# Reading an antibody interface with a bacterial SH3 domain protein

The target is an SH3 domain-containing protein from a Rhodobiaceae bacterium, and the binder is an antibody Fv, made of heavy and light variable domains.

Target sequence: MIRTAIPIRPHTWLIAAMLFAAAALLPSGPAHACACCGTYRVINVESWDVLNVRSGPGVSYQIIETLAPDDGCIVRTGERKGNWVRIMAKGITGWVNRKYLQWVP

Starting design: VH: QVQLVQSGAEVKKPGSSVKVSCKASGGTLSDSIVSWVRQAPGQGLEWMGGIIPVSGTTNYAQKFQGRVTITADESTSTAYMELSSLRSEDTAVYYCARIPLTDFAYSELDVWGQGTMVTVSS VL: QSVLTQPPSVSGAPGQRVTISCTGGNSNIGGRIVIHWYQQLPGAAPKLLIYGRDKRPSGVPDRFSGSQSGTSASLAITGLQADDEADYYCQSSDQSYLLEFFGGGTQLTVL

This is the structural model for those sequences.
Amino acid sequence: MIRTAIPIRPHTWLIAAMLFAAAALLPSGPAHACACCGTYRVINVESWDVLNVRSGPGVSYQIIETLAPDDGCIVRTGERKGNWVRIMAKGITGWVNRKYLQWVP
Amino acid sequence: QVQLVQSGAEVKKPGSSVKVSCKASGGTLSDSIVSWVRQAPGQGLEWMGGIIPVSGTTNYAQKFQGRVTITADESTSTAYMELSSLRSEDTAVYYCARIPLTDFAYSELDVWGQGTMVTVSS
Amino acid sequence: QSVLTQPPSVSGAPGQRVTISCTGGNSNIGGRIVIHWYQQLPGAAPKLLIYGRDKRPSGVPDRFSGSQSGTSASLAITGLQADDEADYYCQSSDQSYLLEFFGGGTQLTVL
Repeated sequence: MIRTAIPIRPHTWLIAAMLFAAAALLPSGPAHACACCGTYRVINVESWDVLNVRSGPGVSYQIIETLAPDDGCIVRTGERKGNWVRIMAKGITGWVNRKYLQWVP
Repeated sequence: QVQLVQSGAEVKKPGSSVKVSCKASGGTLSDSIVSWVRQAPGQGLEWMGGIIPVSGTTNYAQKFQGRVTITADESTSTAYMELSSLRSEDTAVYYCARIPLTDFAYSELDVWGQGTMVTVSS
Repeated sequence: QSVLTQPPSVSGAPGQRVTISCTGGNSNIGGRIVIHWYQQLPGAAPKLLIYGRDKRPSGVPDRFSGSQSGTSASLAITGLQADDEADYYCQSSDQSYLLEFFGGGTQLTVL
């Protein structure tokens, strides 16, 4: 039942409880791990909207998946037509405009 | 800039069909959804269905399944809505309107046709 | 499938501020709904007034504004004028399914 309908950020909290003295007091993302370094993340999408992933390079191609406004771990597969690039995300290969992707070093 | 121009008013008998056209002027229907929306006298807007003209993909409101057929001719930038088995309660103004296809899921009806009055009477 | 609910009518005097509400479904619809607003003047086709929750197309005066929090949206009209007397519809669509929903419409009367 739980889907991507509500973009609740992972509660990658939060300083580990057992090592409280060693961890920052603020909620933290995966500051101790870079799970999606060397991939792309979604940018330039309103927080209440989603980015369409298309079966081909253009808005008239079938929508085959959607990406949330800050989804990460996106890999470009190398194919390109104009500003459209082929990606792999969520186990699916599809196309987006590269202006919605930001490299995460 | 783009305008949607619809065919003229029609008077129809119960049991017959009507086919309304919607032509893009000053542009094309490329990268668009064309939606059909009707309004009975004194009533609100009621979505009937839509089409992506470039692919022919359609979807219809459940209320009209089996009676409505929406088609498009990409080469003439014209969409059509045909409603069959007409009844008096189908008397309404029928509008076409455009949704631009974008990179995002939630888009608006940015251009509306002028409307086509269809009167169903015996 | 969500239903967009609007009050059937609202009224205000010239120069006043009025608001028109639009509420889509409850929390079990997944939370993402984007409301657009249309104005229908008497005898005319509907016209886009506010899109993407709060954006105005060119030519729409800034006394019309939209807002949305979750599934609850509001259209505000300030400096009410006699020619604002019209029907106002909220609407949402989902391009992935070619699916659209209209609110029932709100008749605005300028007193």

Numbering runs sequentially along each chain, and binder residues are marked heavy or light. Structures and binding outcomes alike come from computed models, not from measurements.

The site spans loops and strands of the target. Heavy CDR-H3 hydrogen-bonds to target D49, N52, R54 and Y100, largely through its backbone. The heavy chain also covers target V59 and S60, while the light chain meets target W48 and V50. Each variant is made from, and compared with, the best design so far, called the reference.

## 1. Light R32A

Light R32, in CDR-L1, rests against target V50. With alanine there, the binder is predicted to hold the target less firmly, and the reference stands. The variant cannot be placed reliably, so its contacts are unknown. The methyl group may simply be too short to cover target V50.

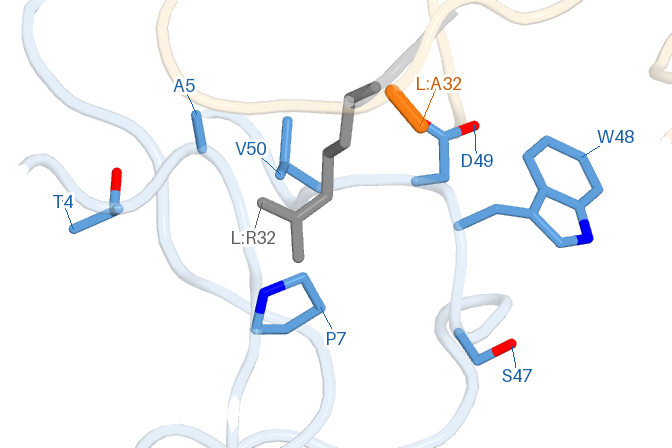
Light R32A laid onto the reference pose near target W48, D49 and V50, with the old side chain gray, the new one orange and the target blue. Dashes in these pictures mark polar contacts in a single prediction; the text counts only contacts that most of the models share.

## 2. Light R53L

Leucine replaces light R53, a CDR-L2 residue lying against target W48. The predicted verdict is a greatly impaired binder, so arginine stays. No dependable pose emerges to explain this. Arginine can lay its flat, charged end over a tryptophan ring, an attraction that leucine would be unable to supply.

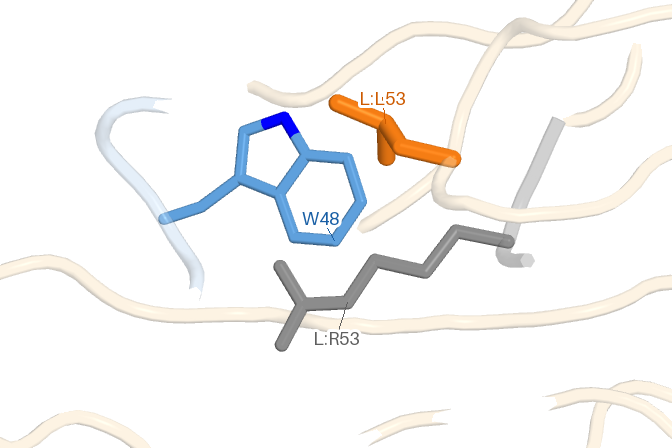
Light R53L beside target W48.

## 3. Light S96R

Light S96, in CDR-L3, only grazes target N52, I63 and T66. Changing it to arginine is computed to be strongly stabilizing for binding, and this variant becomes the reference. Light R96 packs against target I63 and T66, suggesting that its long side chain spans a gap that serine leaves open.

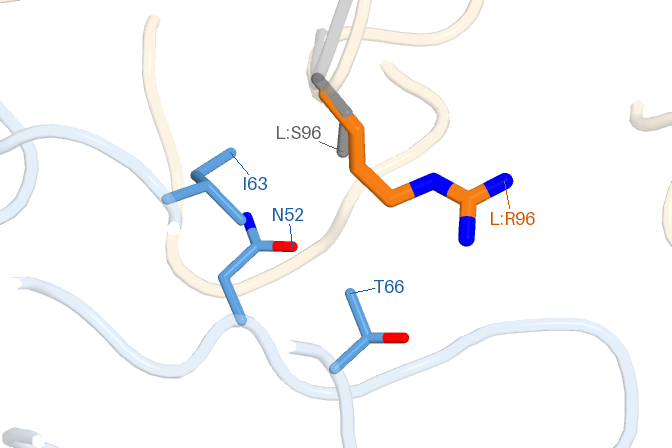
Light S96R with target N52, I63 and T66.

## 4. Heavy F104L

Heavy F104, in CDR-H3, sits against target V45, D49 and Y100 and has a backbone hydrogen bond to target N52. The model says leucine leaves the interface about as strong, and the substitution is not kept. Leucine preserves those contacts and adds target L51, while heavy A105 gains a backbone bond to target V50. Hydrophobic bulk may matter more here than an aromatic ring.

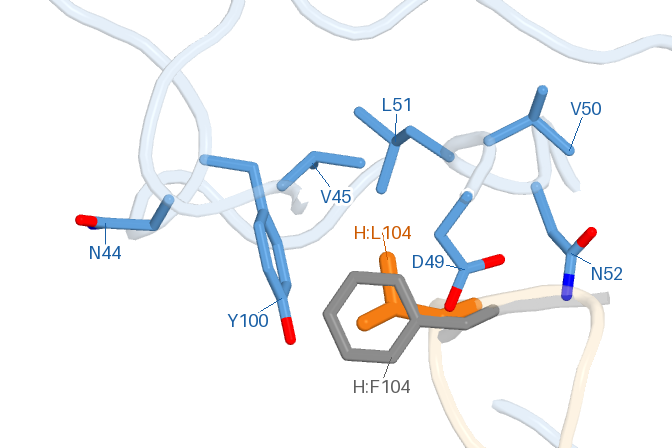
Heavy F104L among target V45, D49, L51, N52 and Y100.

## 5. Heavy S55F, I99L and E108Y

Heavy S55 in CDR-H2 and heavy I99 and E108 in CDR-H3 all lack a consistent target contact. For phenylalanine, leucine and tyrosine in their respective places, the model expects binding to rise, and all three enter the reference.

Heavy F55 lies against target S60, Y61 and Q62, while the other two stay out of contact. Heavy S30 gains a backbone hydrogen bond to target S60, and heavy Y106 reaches target W48. Meanwhile, heavy D31 leaves target V59, and light R96 leaves target I63 and T66. The ring covering the target loop is a plausible contributor, but no substitution is tested alone.

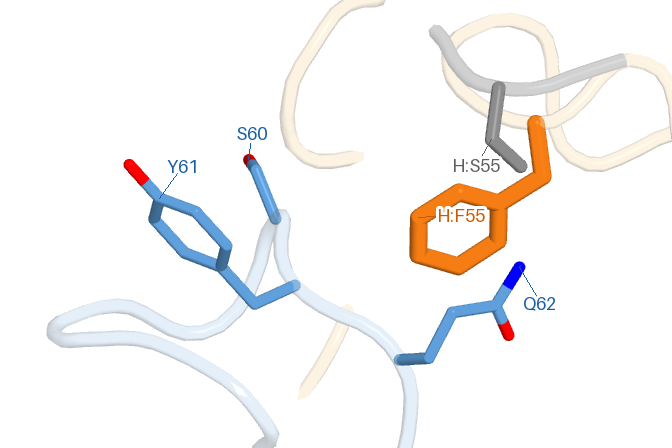
Heavy S55F with target S60, Y61 and Q62.

## 6. Heavy Y106H

Heavy Y106, in CDR-H3, leans on target W48 and D49. With histidine, the binder is predicted to hold the target about as firmly, and tyrosine stays. Histidine gives up target W48 but still packs against target D49 and adds a hydrogen bond to it. The smaller, polar ring seems to make an even trade.

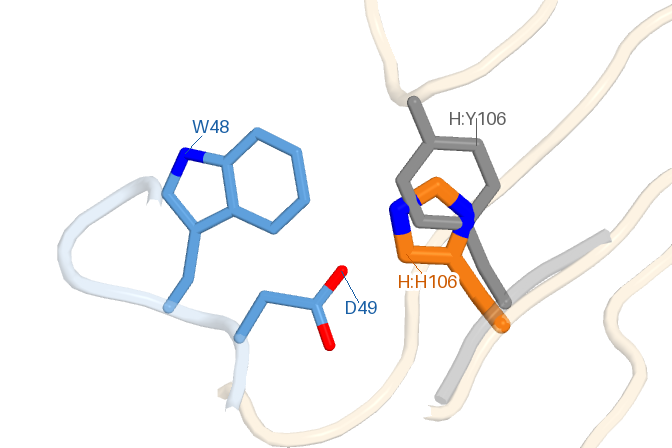
Heavy Y106H beside target W48 and D49.

## 7. Heavy L101V, heavy T102A and light K55L

In CDR-H3, heavy L101 contacts target V59, and heavy T102 makes backbone hydrogen bonds to target N52 and R54. Light K55, in CDR-L2, just brushes target E46. With valine, alanine and leucine respectively, the computed verdict is a severely impaired binder, and none is kept.

Heavy V101 loses target V59 and only skims target Y100, heavy A102 retains the backbone bonds, and light L55 meets target W48. Among other shifts, heavy F55 loses target Q62, and heavy S30 and F104 lose their backbone bonds. Shortening heavy 101 may be costly, though the three effects cannot be separated.

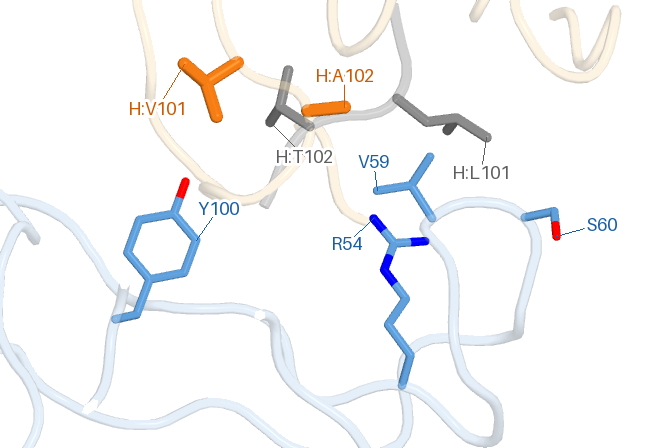
Heavy T102A and L101V with target R54, V59, S60 and Y100.

## 8. Heavy L101R, light R32E and light R53K

Heavy L101, light R32 and light R53 touch target V59, V50 and W48, respectively. Changing them to arginine, glutamate and lysine is predicted to be strongly destabilizing for binding, so the reference is unchanged.

Heavy R101 hardly reaches target V59, light E32 has no lasting contact, and light K53 remains on target W48. Some CDR-H3 contacts appear, but hydrogen bonds from heavy S30 to target S60 and from light Q95 to target R54 vanish. Repulsion could contribute, since the variant puts positive charge near target R54 and negative charge near target D49.

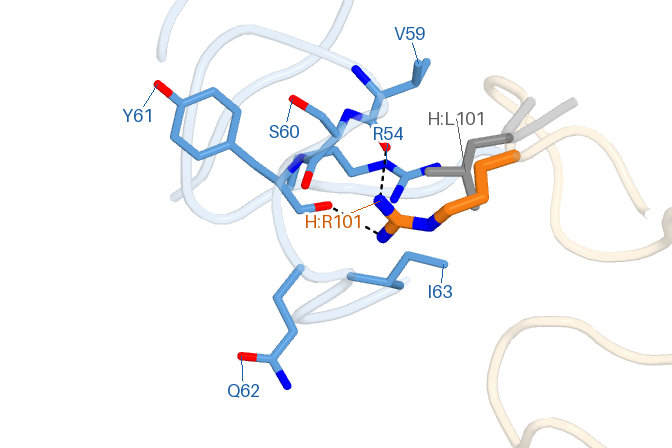
Heavy L101R near target R54, V59 and I63.

## 9. Light Y97R

Light Y97, in CDR-L3, makes no persistent contact with the target. The model says arginine here strengthens the interface, and the variant becomes the reference. Light R97 makes no such contact either, but neighboring light R96 regains target I63. The benefit is probably indirect, perhaps through the way the loop sits.

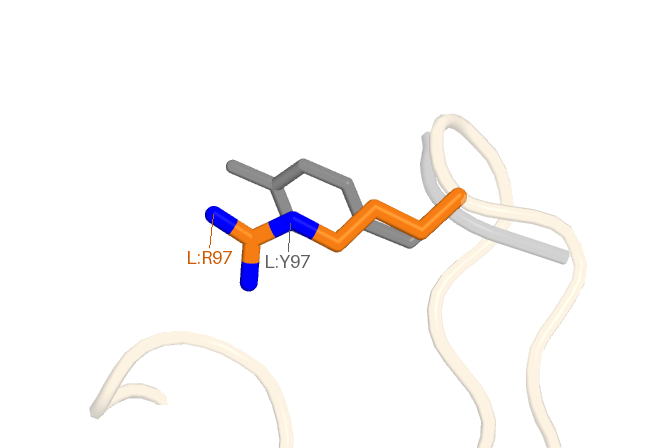
Light Y97R, with no target residue close enough to draw.

## 10. Heavy S32L

Heavy S32, in CDR-H1, has no regular partner on the target. For leucine, the model expects binding to hold roughly level, and serine stays. Leucine finds no partner either. Adjacent heavy D31 gains packing with target V59 and a hydrogen bond to target S60, a reminder that extra contacts need not improve a prediction.

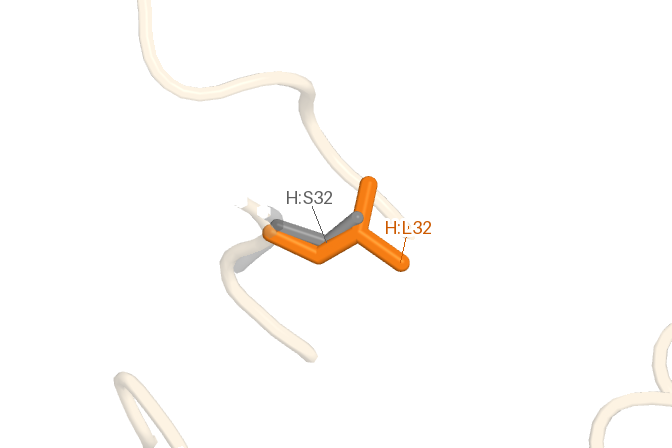
Heavy S32L, with no target residue in drawing range.

## 11. Light P57A

Light P57, in CDR-L2, lies off the contact surface. With alanine, the modelled binder holds the target about as firmly, and the substitution is set aside. Alanine also stays clear, while light R32 gains target W48 and heavy V54 loses target S60. The rigidity of proline appears dispensable here.

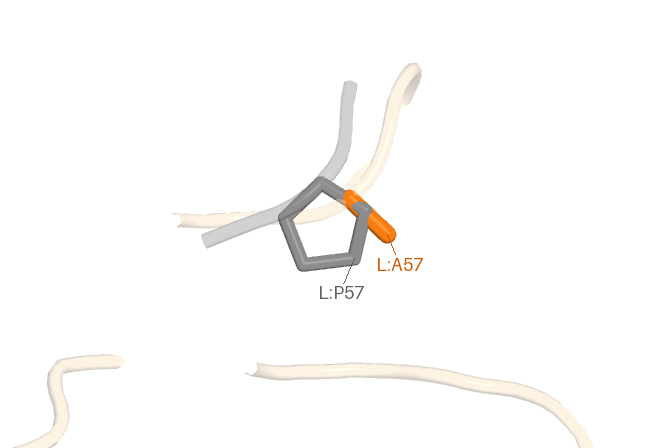
Light P57A, with no target residue near enough to show.

## 12. Light R53Q

Glutamine replaces light R53, the arginine against target W48. The predicted verdict is an impaired binder, and the reference stands. Glutamine still touches target W48, as light R32 now does too. Contact alone therefore seems insufficient: a neutral amide lacks the cation–π attraction that arginine can offer an indole ring.

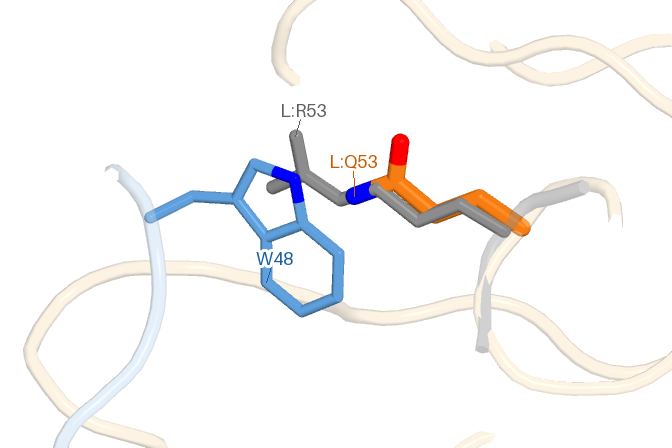
Light R53Q beside target W48.

## 13. Light R53Y

Tyrosine now takes the place of light R53 at target W48. The change is computed to be destabilizing for binding and is dropped. Tyrosine keeps the contact, yet its ring apparently cannot stand in for a charged guanidinium group. Like glutamine, it is flat and polar at its end, which may explain why both cost less than leucine.

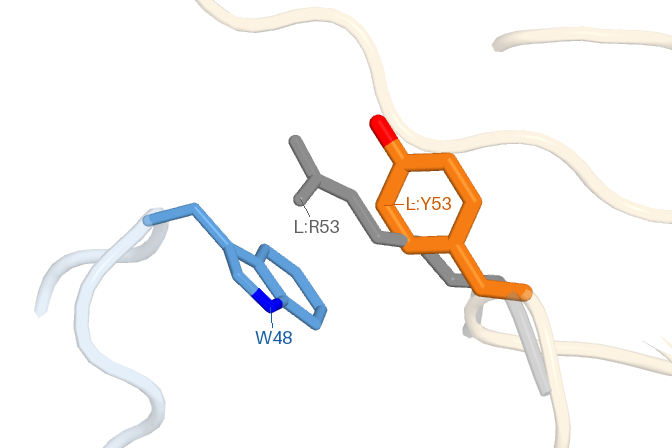
Light R53Y beside target W48.

## 14. Light G31A, P57A and L99R

Light G31, P57 and L99 lie in CDR-L1, CDR-L2 and CDR-L3, and none engages the target consistently. The model says that alanine at the first two and arginine at the third leave the interface essentially intact, and they are not carried forward. The new residues also remain out of contact, which probably explains the tolerance.

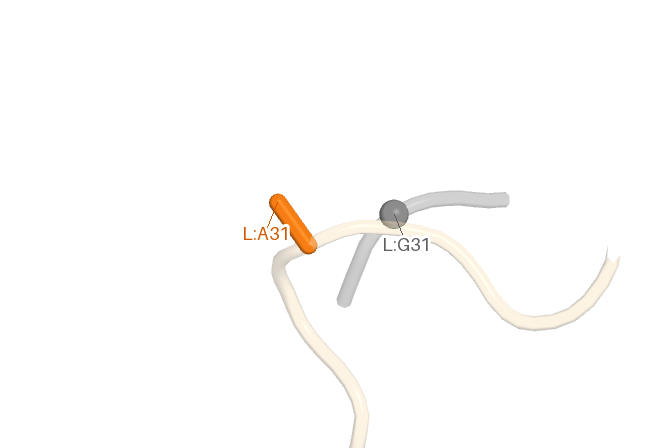
Light G31A, with no target residue close enough to appear.

## 15. Heavy L101I

Heavy L101 rests on target V59. For its isomer isoleucine, the model expects binding to fall sharply, so leucine stays. Isoleucine still meets target V59, and heavy D103 gains a backbone bond to target N52. However, light Q95 loses target R54 and I63, and light R96 also loses target I63. Branching next to the backbone, which valine shares, may disturb the fit of the nearby light loop.

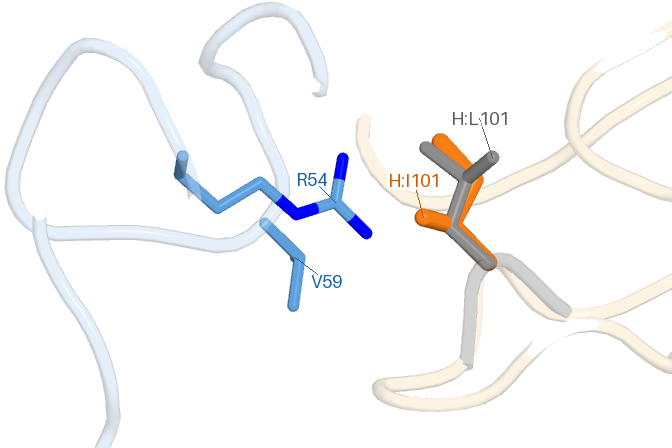
Heavy L101I with target R54 and V59, the reference binder laid onto the variant's pose.

## 16. Heavy Y106K

The ring of heavy Y106 contacts target W48 and D49. With lysine, the binder is predicted to hold the target far less firmly, and tyrosine is retained. Lysine loses target W48 but keeps target D49 and adds a backbone hydrogen bond to it. Heavy A105 bonds to the backbone of target V50, and light R96 forms a salt bridge with target E65.

These contacts do not explain the drop, since histidine also loses target W48 without penalty. The comparison suggests that this position needs a ring.

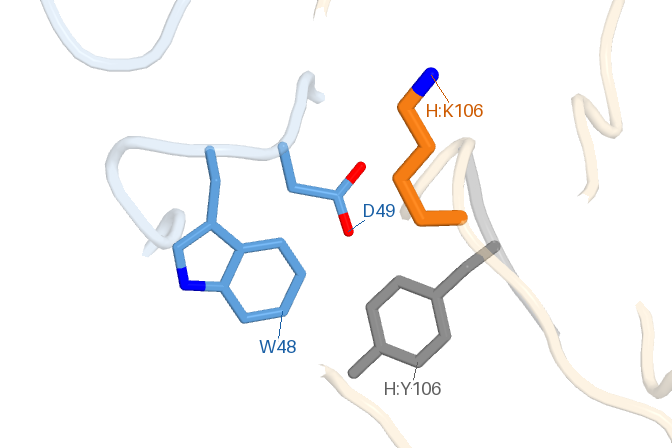
Heavy Y106K beside target W48 and D49.

## 17. Light Q95E

Light Q95, in CDR-L3, hydrogen-bonds to target R54 and lies against target I63. For glutamate, the computed verdict is a greatly impaired binder, and glutamine stays. Glutamate keeps target I63 and forms a salt bridge with target R54, so the contacts alone would mislead. Stripping water from a carboxylate beside a hydrophobic residue may cost more than the ion pair repays.

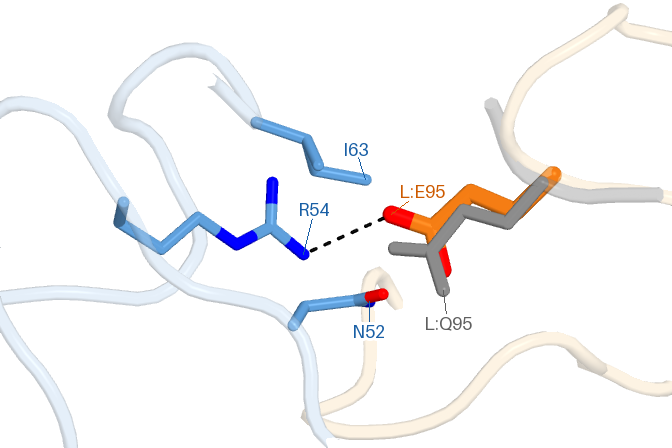
Light Q95E with target N52, R54 and I63.

## The resulting design

The best design is variant 9, which carries heavy S55F, I99L and E108Y with light S96R and Y97R. It is predicted to bind far better than the start, and its interface is modelled with confidence.

Final sequence: VH: QVQLVQSGAEVKKPGSSVKVSCKASGGTLSDSIVSWVRQAPGQGLEWMGGIIPVFGTTNYAQKFQGRVTITADESTSTAYMELSSLRSEDTAVYYCARLPLTDFAYSYLDVWGQGTMVTVSS VL: QSVLTQPPSVSGAPGQRVTISCTGGNSNIGGRIVIHWYQQLPGAAPKLLIYGRDKRPSGVPDRFSGSQSGTSASLAITGLQADDEADYYCQSSDQRRLLEFFGGGTQLTVL

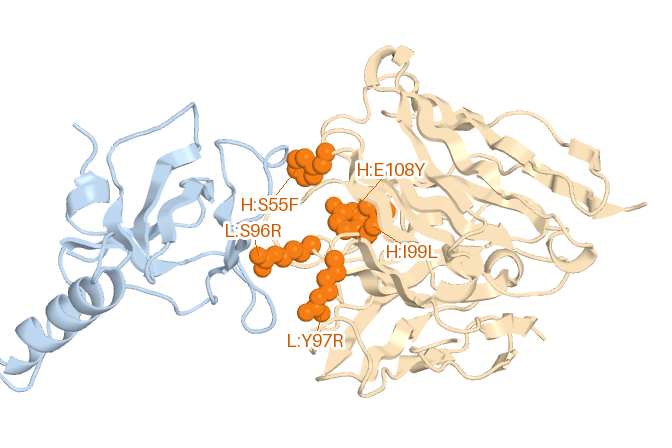
The whole final complex, with the target pale blue, the binder pale orange and the side chains that differ from the start as orange spheres.

## What this target wants from a binder

The predictions favor an interface centered on heavy 102 to 105, whose backbone hydrogen bonds engage target D49, N52 and R54. Around these bonds, they prefer leucine at heavy 101 against target V59, a bulky hydrophobe such as phenylalanine or leucine at heavy 104, and a ring such as tyrosine or histidine at heavy 106. Heavy F55 extends the interface over target S60 to Q62, although its benefit is seen only alongside heavy L99 and Y108.

On the light chain, the predictions favor arginine at 53 against target W48, at 32 against target V50, at 96 against target I63, and at 97, where it seems to act indirectly. They prefer neutral glutamine at light 95 beside target R54. Light K55 pairs with target E46 in the final model, but is never changed alone.

The changes to avoid, by these predictions, are β-branching at heavy 101, lysine at heavy 106, glutamate at light 95, and removal of the arginines at light 32 and 53, even when the replacement keeps a contact or adds an attractive one.